# Mutating an antibody Fv against a Rad51-domain-containing protein

The target was a Rad51-domain-containing protein from Opisthokonta: MSQAFEDGDGDCGNFTPISRLEDIGISATDVKKLRENGYHTVEAVAYAPKKALLSVKGISEAKADKLLAEGIVI

The starting Fv, numbered sequentially along each chain: VH: EVQLVESGPALVKPTQTLTLTCSFSGFSVSSSILMISWIRQPPGKALEWLALIIYVDGLEYITYSSSLKTRLTISKDTSKSQVVLTMTNMDPVDTATYYCARMRRLLYPYGFYIDLWGRGTLVTVSS VL: QPVLTQPPSASGTPGQRVTISCSGSSSIMGRLLISWYQQVPGTAPKLLIYGNDKRPSGVPDRFSGSKSATSASLAISGLQSEDEADYYCAAYDDSNNEGWVFGGGTKLTVL

Every structure and binding change here was predicted by a computational model, and none was measured.

## Heavy-chain L107S

Carrying L107S, the antibody was predicted to bind like the parent. In CDR-H3, Leu107 had rested against target Phe5, Glu6 and Ile72. Serine kept only Ile72 in a shifted pose, suggesting that the other contacts mattered little.

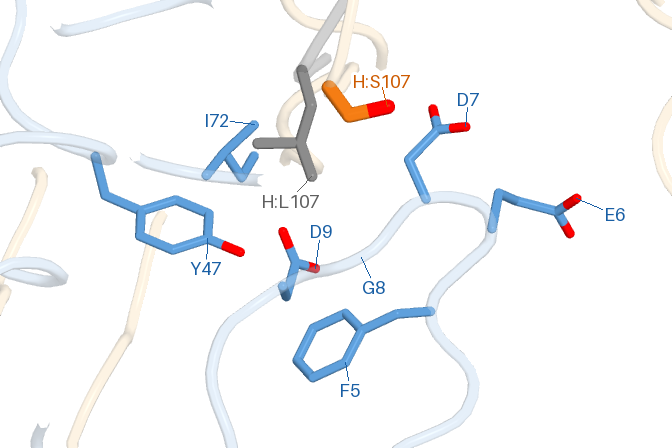
Heavy-chain L107S, with the old side chain gray, the new one orange, and target residues including Phe5, Glu6 and Ile72 blue. Here and below, any dashes link polar atoms that lie close in one sampled model; the text counts only contacts that most of the models share.

## Heavy-chain Y108F

With Y108F in place, the target was engaged about as well as by the parent in the model. Neither ring made lasting target contact, and a new hydrogen bond from light-chain Asp94 to the target's Lys50 backbone brought no evident benefit.

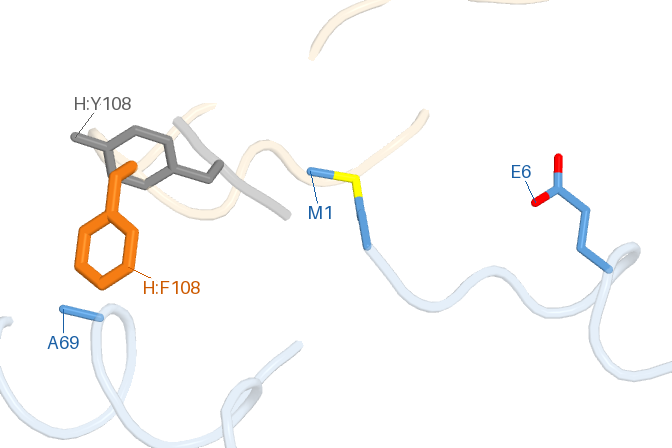
Heavy-chain Y108F with target Met1, Glu6 and Ala69.

## Heavy-chain R105E and L106V

With R105E and L106V, predicted binding came out far weaker than the parent's. Arg105 had hydrogen-bonded to the target's Ala46 backbone and leaned on Tyr47, while Leu106 only grazed target Glu6. The mutant could not be placed reliably. Glutamate cannot replace arginine as a hydrogen-bond donor, a plausible cause, though L106V may have contributed.

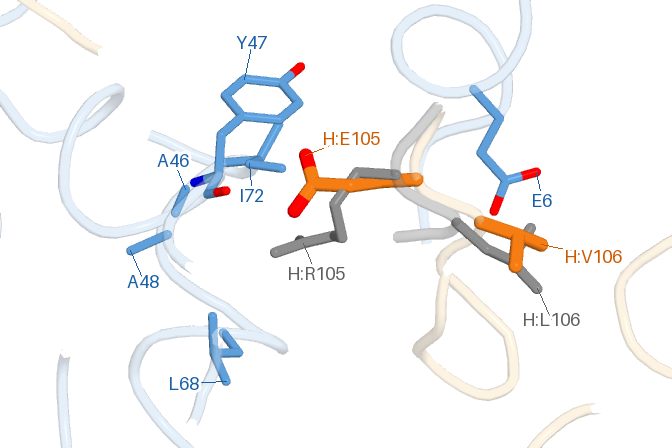
Heavy-chain R105E and L106V laid onto the parent's pose, with target Glu6, Ala46 and Tyr47.

## Heavy-chain P109Y

Carrying P109Y, the antibody was predicted to bind far better, and it became the new parent. Neither proline nor tyrosine held a target contact, but the pose shifted and heavy-chain Leu107 and Tyr108 both reached target Val73. Removing proline's backbone constraint may have let CDR-H3 settle against this hydrophobic spot on a helix.

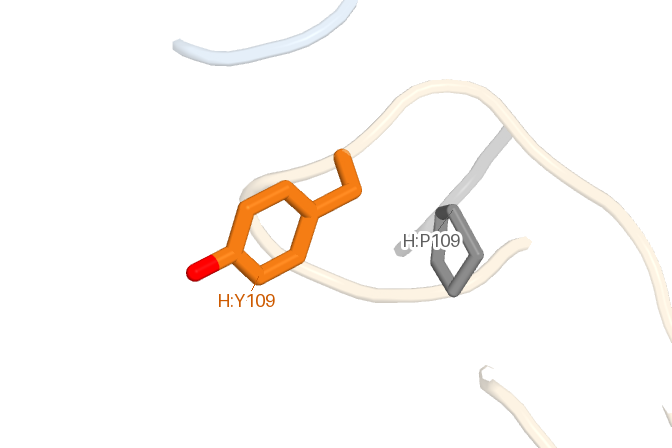
Heavy-chain P109Y, with no target residue close enough to draw.

## Light-chain Y92F and N97G

With Y92F and N97G in place, modelled engagement of the target matched the parent's, and neither mutation was kept. In CDR-L3, position 92 lost a faint touch on target Pro49, while Gly97 brushed target Lys51 as asparagine had. Such marginal contacts probably contributed little.

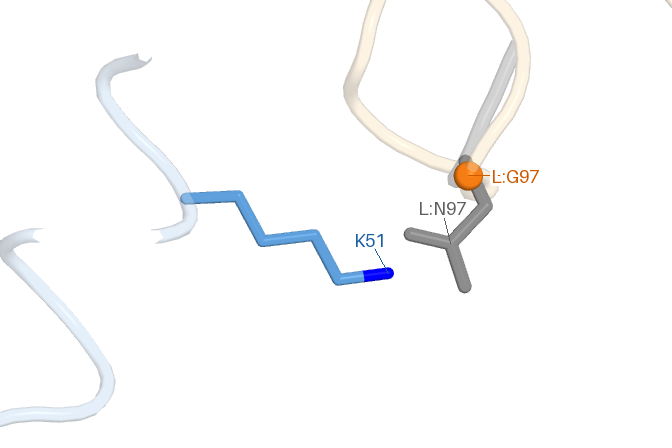
Light-chain N97G with target Lys51.

## Heavy-chain R105S and light-chain N97T

With R105S and N97T, computed binding came out far weaker than the parent's. Heavy-chain Arg105 had hydrogen-bonded to the target backbone at Ala46 and Leu68 and lain against Tyr47 and Ile72. Serine kept only Tyr47, and light-chain Thr97 lost the slight touch on target Lys51.

Heavy-chain Leu107 and Tyr108 also left target Val73, and new contacts with target Tyr47 and Lys51 did not compensate. Serine was probably too short to bridge the site, although its effect was not isolated.

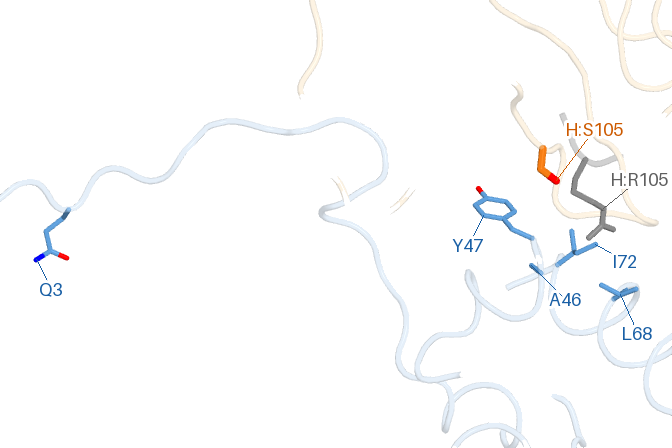
Heavy-chain R105S with target Ala46, Tyr47, Leu68 and Ile72.

## Heavy-chain Y108Q

Carrying Y108Q, the antibody was expected to bind worse than the parent. Tyrosine had packed against target Val73, whereas glutamine only skimmed Ala69, Ile72 and Val73. Heavy-chain Leu107 lost Val73 too. A flexible amide seemed a poor match for this nonpolar patch.

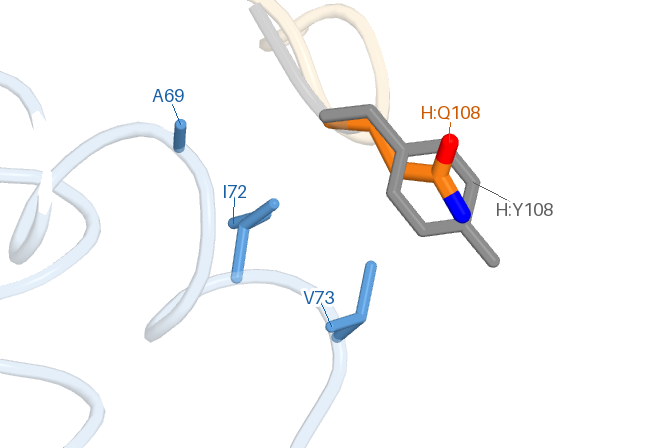
Heavy-chain Y108Q with target Ala69, Ile72 and Val73.

## Light-chain E98A

With E98A in place, the target was predicted to be engaged less well than by the parent. Neither side chain touched it consistently, so direct contacts did not explain the loss. The effect may have been indirect, since the pose moved and heavy-chain Leu107 slipped off target Val73.

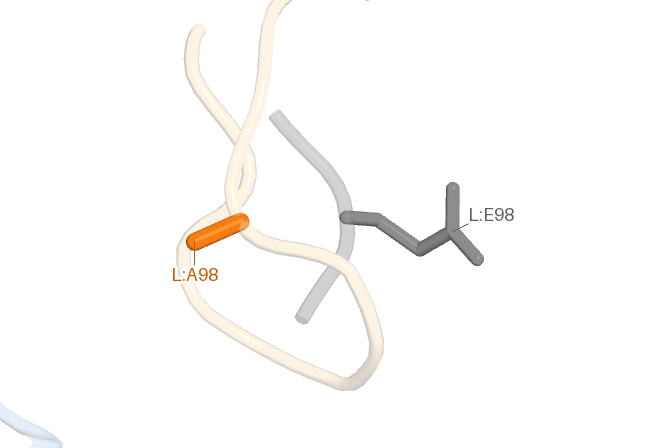
Light-chain E98A, with no target residue near enough to show.

## Heavy-chain D57E and L107D

With D57E and L107D, modelled binding came out weaker than the parent's. In CDR-H2, Asp57 had sat against target Phe15 and Thr41, hydrogen-bonding to the latter. The longer glutamate met only Ala44, and heavy-chain Val56 lost target Glu43. Asp107 kept target Val73 but gave up Ile72. The missing hydrogen bond, the charge on a hydrophobic patch, or both could have been responsible.

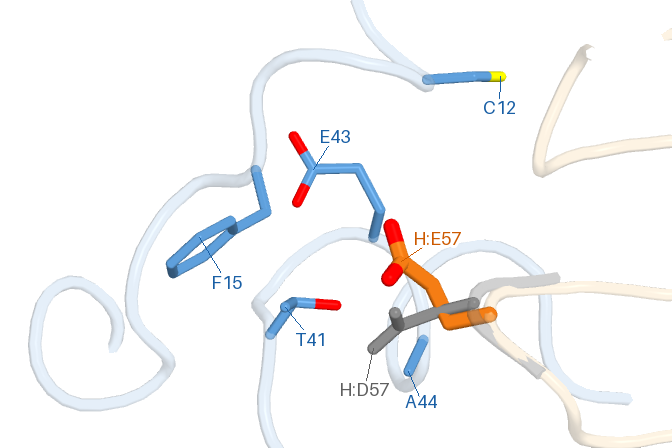
Heavy-chain D57E with target Phe15, Thr41 and Ala44.

## Heavy-chain Y108F and Y113F

Carrying Y108F and Y113F, the antibody was predicted to bind far worse than the parent. Position 108 still met target Val73, and position 113 had no stable contact before or after. In the altered pose, heavy-chain Leu107 lost Val73, while light-chain Glu98 gained packing and a backbone hydrogen bond with target Lys51. This pair could not show which missing hydroxyl mattered.

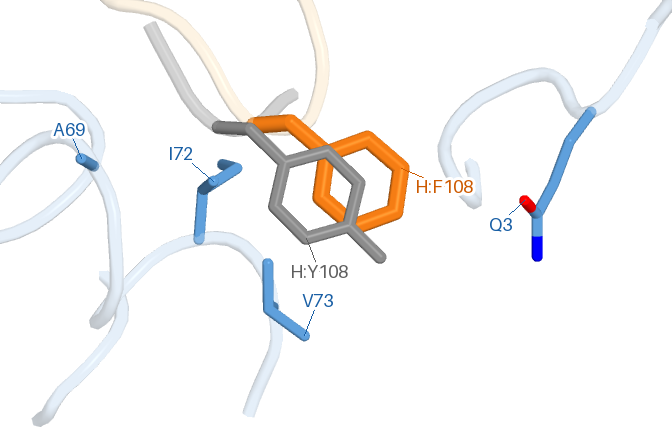
Heavy-chain Y108F with target Ala69, Ile72 and Val73.

## Heavy-chain Y55F and light-chain N97G

With Y55F and N97G in place, the target was engaged better in the model, and this mutant became the parent. Heavy-chain position 55 made no lasting contact with either ring, and light-chain position 97 still just grazed target Lys51. The pose shifted, but the contacts left the gain unexplained. The earlier pairing of N97G with light-chain Y92F had been neutral, yet neither Y55F nor N97G was tested alone.

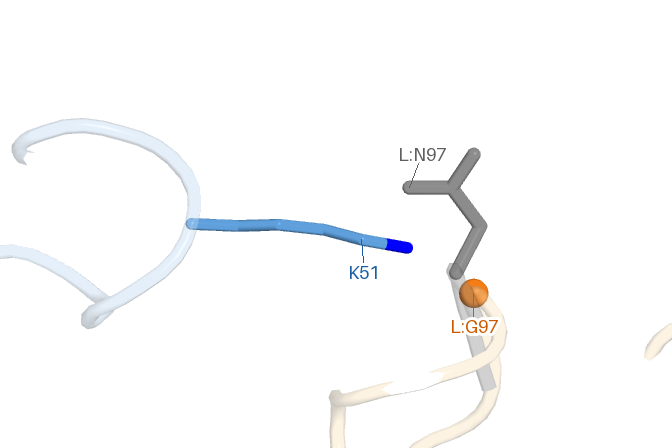
Light-chain N97G beside target Lys51.

## Heavy-chain Y108W

With Y108W, predicted binding came out far weaker than the parent's. Tryptophan lay against target Val73 just as tyrosine had, so no lost contact accounted for the drop. The larger ring may have been harder to accommodate.

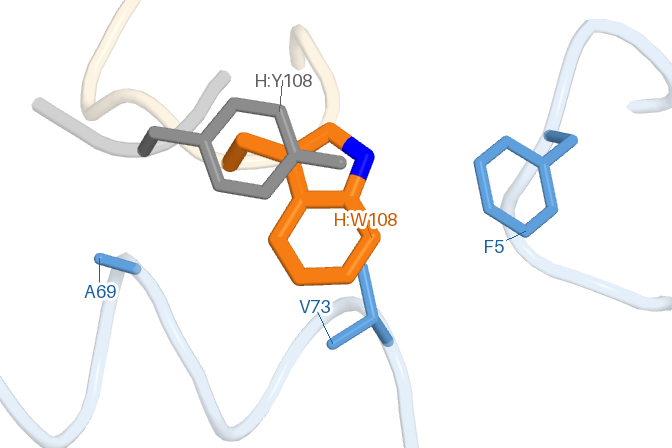
Heavy-chain Y108W with target Phe5, Ala69 and Val73.

## Light-chain S95E

Carrying S95E, the antibody was computed to bind worse than the parent. Serine had lightly touched target Lys51. Glutamate formed a salt bridge with target Lys50, whose backbone also gained a hydrogen bond with light-chain Asp94. However, the new carboxylate sat near target Glu61, and that repulsion may have outweighed the gains.

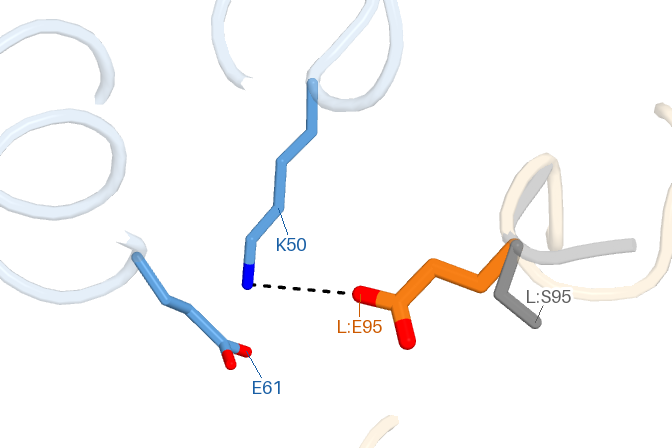
Light-chain S95E with target Lys50 and Glu61, the parent laid onto the mutant's pose.

## Heavy-chain L106K

With L106K in place, predicted engagement of the target was far poorer than the parent's. Leucine had only brushed target Ile72, whereas lysine lay against Glu6. Heavy-chain Arg105 lost target Tyr47 and its hydrogen bond to Leu68, and heavy-chain Leu107 lost target Val73. Lysine may have pulled the loop out of position, a cost not repaid by heavy-chain Leu59 and Tyr108 reaching target Gly38 and Leu68, respectively.

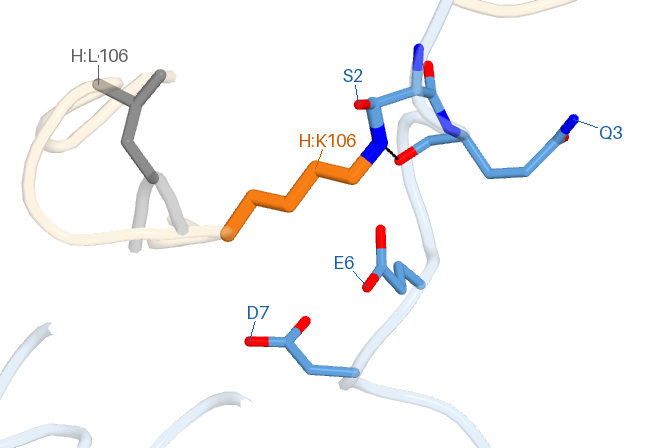
Heavy-chain L106K with target Gln3, Glu6 and Asp7, the parent laid onto the mutant's pose.

## Heavy-chain Y108F on the updated parent

With Y108F, computed binding came out far weaker than the parent's. Both rings met target Val73, and although the pose moved, the contacts did not reveal why the hydroxyl mattered. The same mutation had been neutral in the starting design, where Tyr108 had no lasting contact, so tolerance in one parent did not carry over to another.

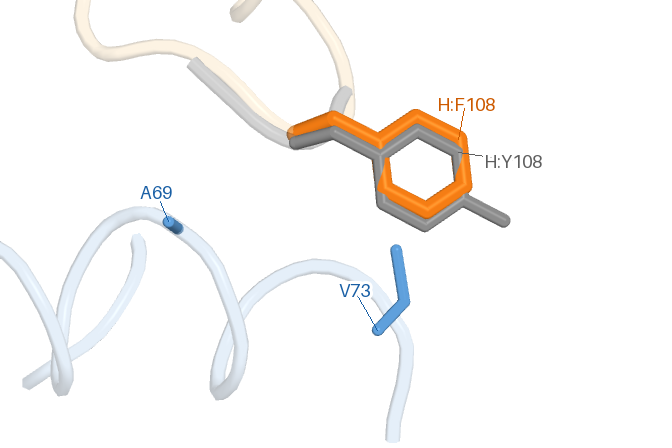
Heavy-chain Y108F with target Ala69 and Val73.

## Heavy-chain Y61K

Carrying Y61K, the antibody was predicted to bind far worse than the parent. Tyr61 had hydrogen-bonded to target Tyr39 and covered Ala48, Pro49 and Ala52. The mutant yielded no trustworthy pose. Lysine lacks the flat ring, and its charge may have been unwelcome near target Lys50 and Lys51.

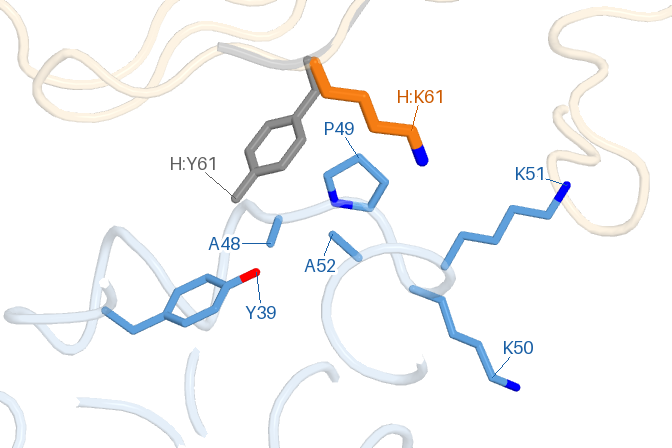
Heavy-chain Y61K laid onto the parent's pose, with target Tyr39 and Ala48 through Ala52.

## Heavy-chain R105T and Y110E

With R105T and Y110E in place, modelled engagement of the target fell far below the parent's. Arg105 had bridged the target's Ala46 and Leu68 backbones. Tyr110 had rested on target Pro49, Lys50 and Leu68 and hydrogen-bonded to the Lys50 backbone. No reliable pose emerged, probably because both anchors went at once, though their shares could not be separated.

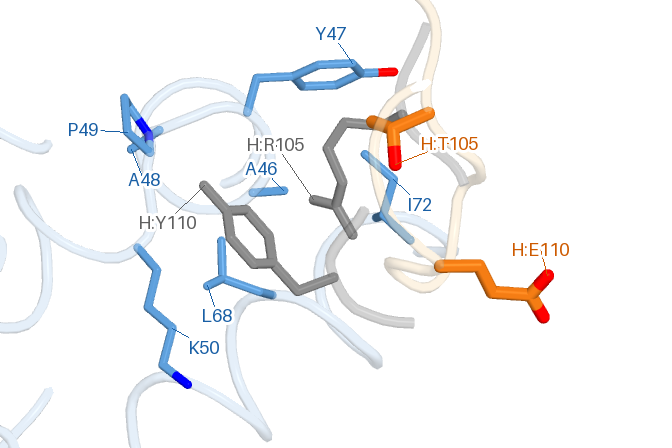
Heavy-chain R105T and Y110E laid onto the parent's pose, with target Ala46, Pro49, Lys50 and Leu68.

## The resulting design and what the target wants

The best design carried heavy-chain Y55F and P109Y with light-chain N97G, and was predicted to bind far better than the starting Fv.

Its sequence: VH: EVQLVESGPALVKPTQTLTLTCSFSGFSVSSSILMISWIRQPPGKALEWLALIIFVDGLEYITYSSSLKTRLTISKDTSKSQVVLTMTNMDPVDTATYYCARMRRLLYYYGFYIDLWGRGTLVTVSS VL: QPVLTQPPSASGTPGQRVTISCSGSSSIMGRLLISWYQQVPGTAPKLLIYGNDKRPSGVPDRFSGSKSATSASLAISGLQSEDEADYYCAAYDDSNGEGWVFGGGTKLTVL

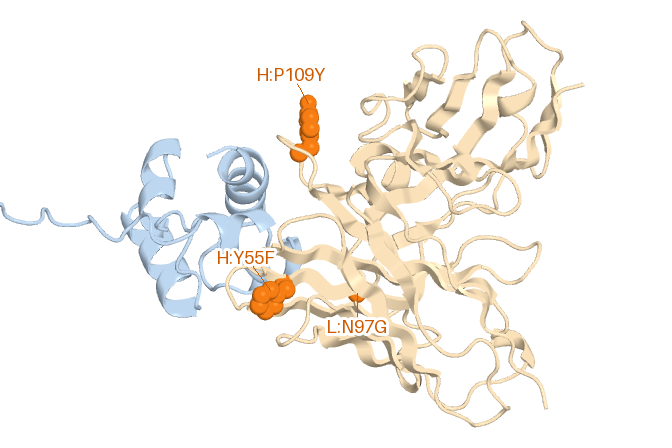
The final complex, with the target pale blue, the antibody pale orange and the mutated side chains as orange spheres.

The predictions favored an interface carried by the heavy chain. In CDR-H3, that meant a long hydrogen-bond donor, Arg105, spanning target Ala46 and Leu68, and an aromatic Tyr110 over target Pro49 and Lys50. Hydrophobic Leu107 covered target Ile72 and Val73, and once position 108 reached Val73, tyrosine beat phenylalanine, tryptophan and glutamine there.

In CDR-H2, the favored design kept a short Asp57 bonded to target Thr41 and the Tyr61 ring against target Pro49. Nonpolar heavy-chain Ile33, Met35 and Val56 gathered around target Tyr47.

The gains came from positions with little or no direct contact, most clearly tyrosine replacing proline at heavy-chain 109. The predictions therefore favored exploring beside the anchors while leaving them intact, though even peripheral changes such as light-chain E98A could hurt. They argued against lysine at heavy-chain 61 or 106, an acidic side chain near target Glu61, and changes that pull CDR-H3 off target Val73.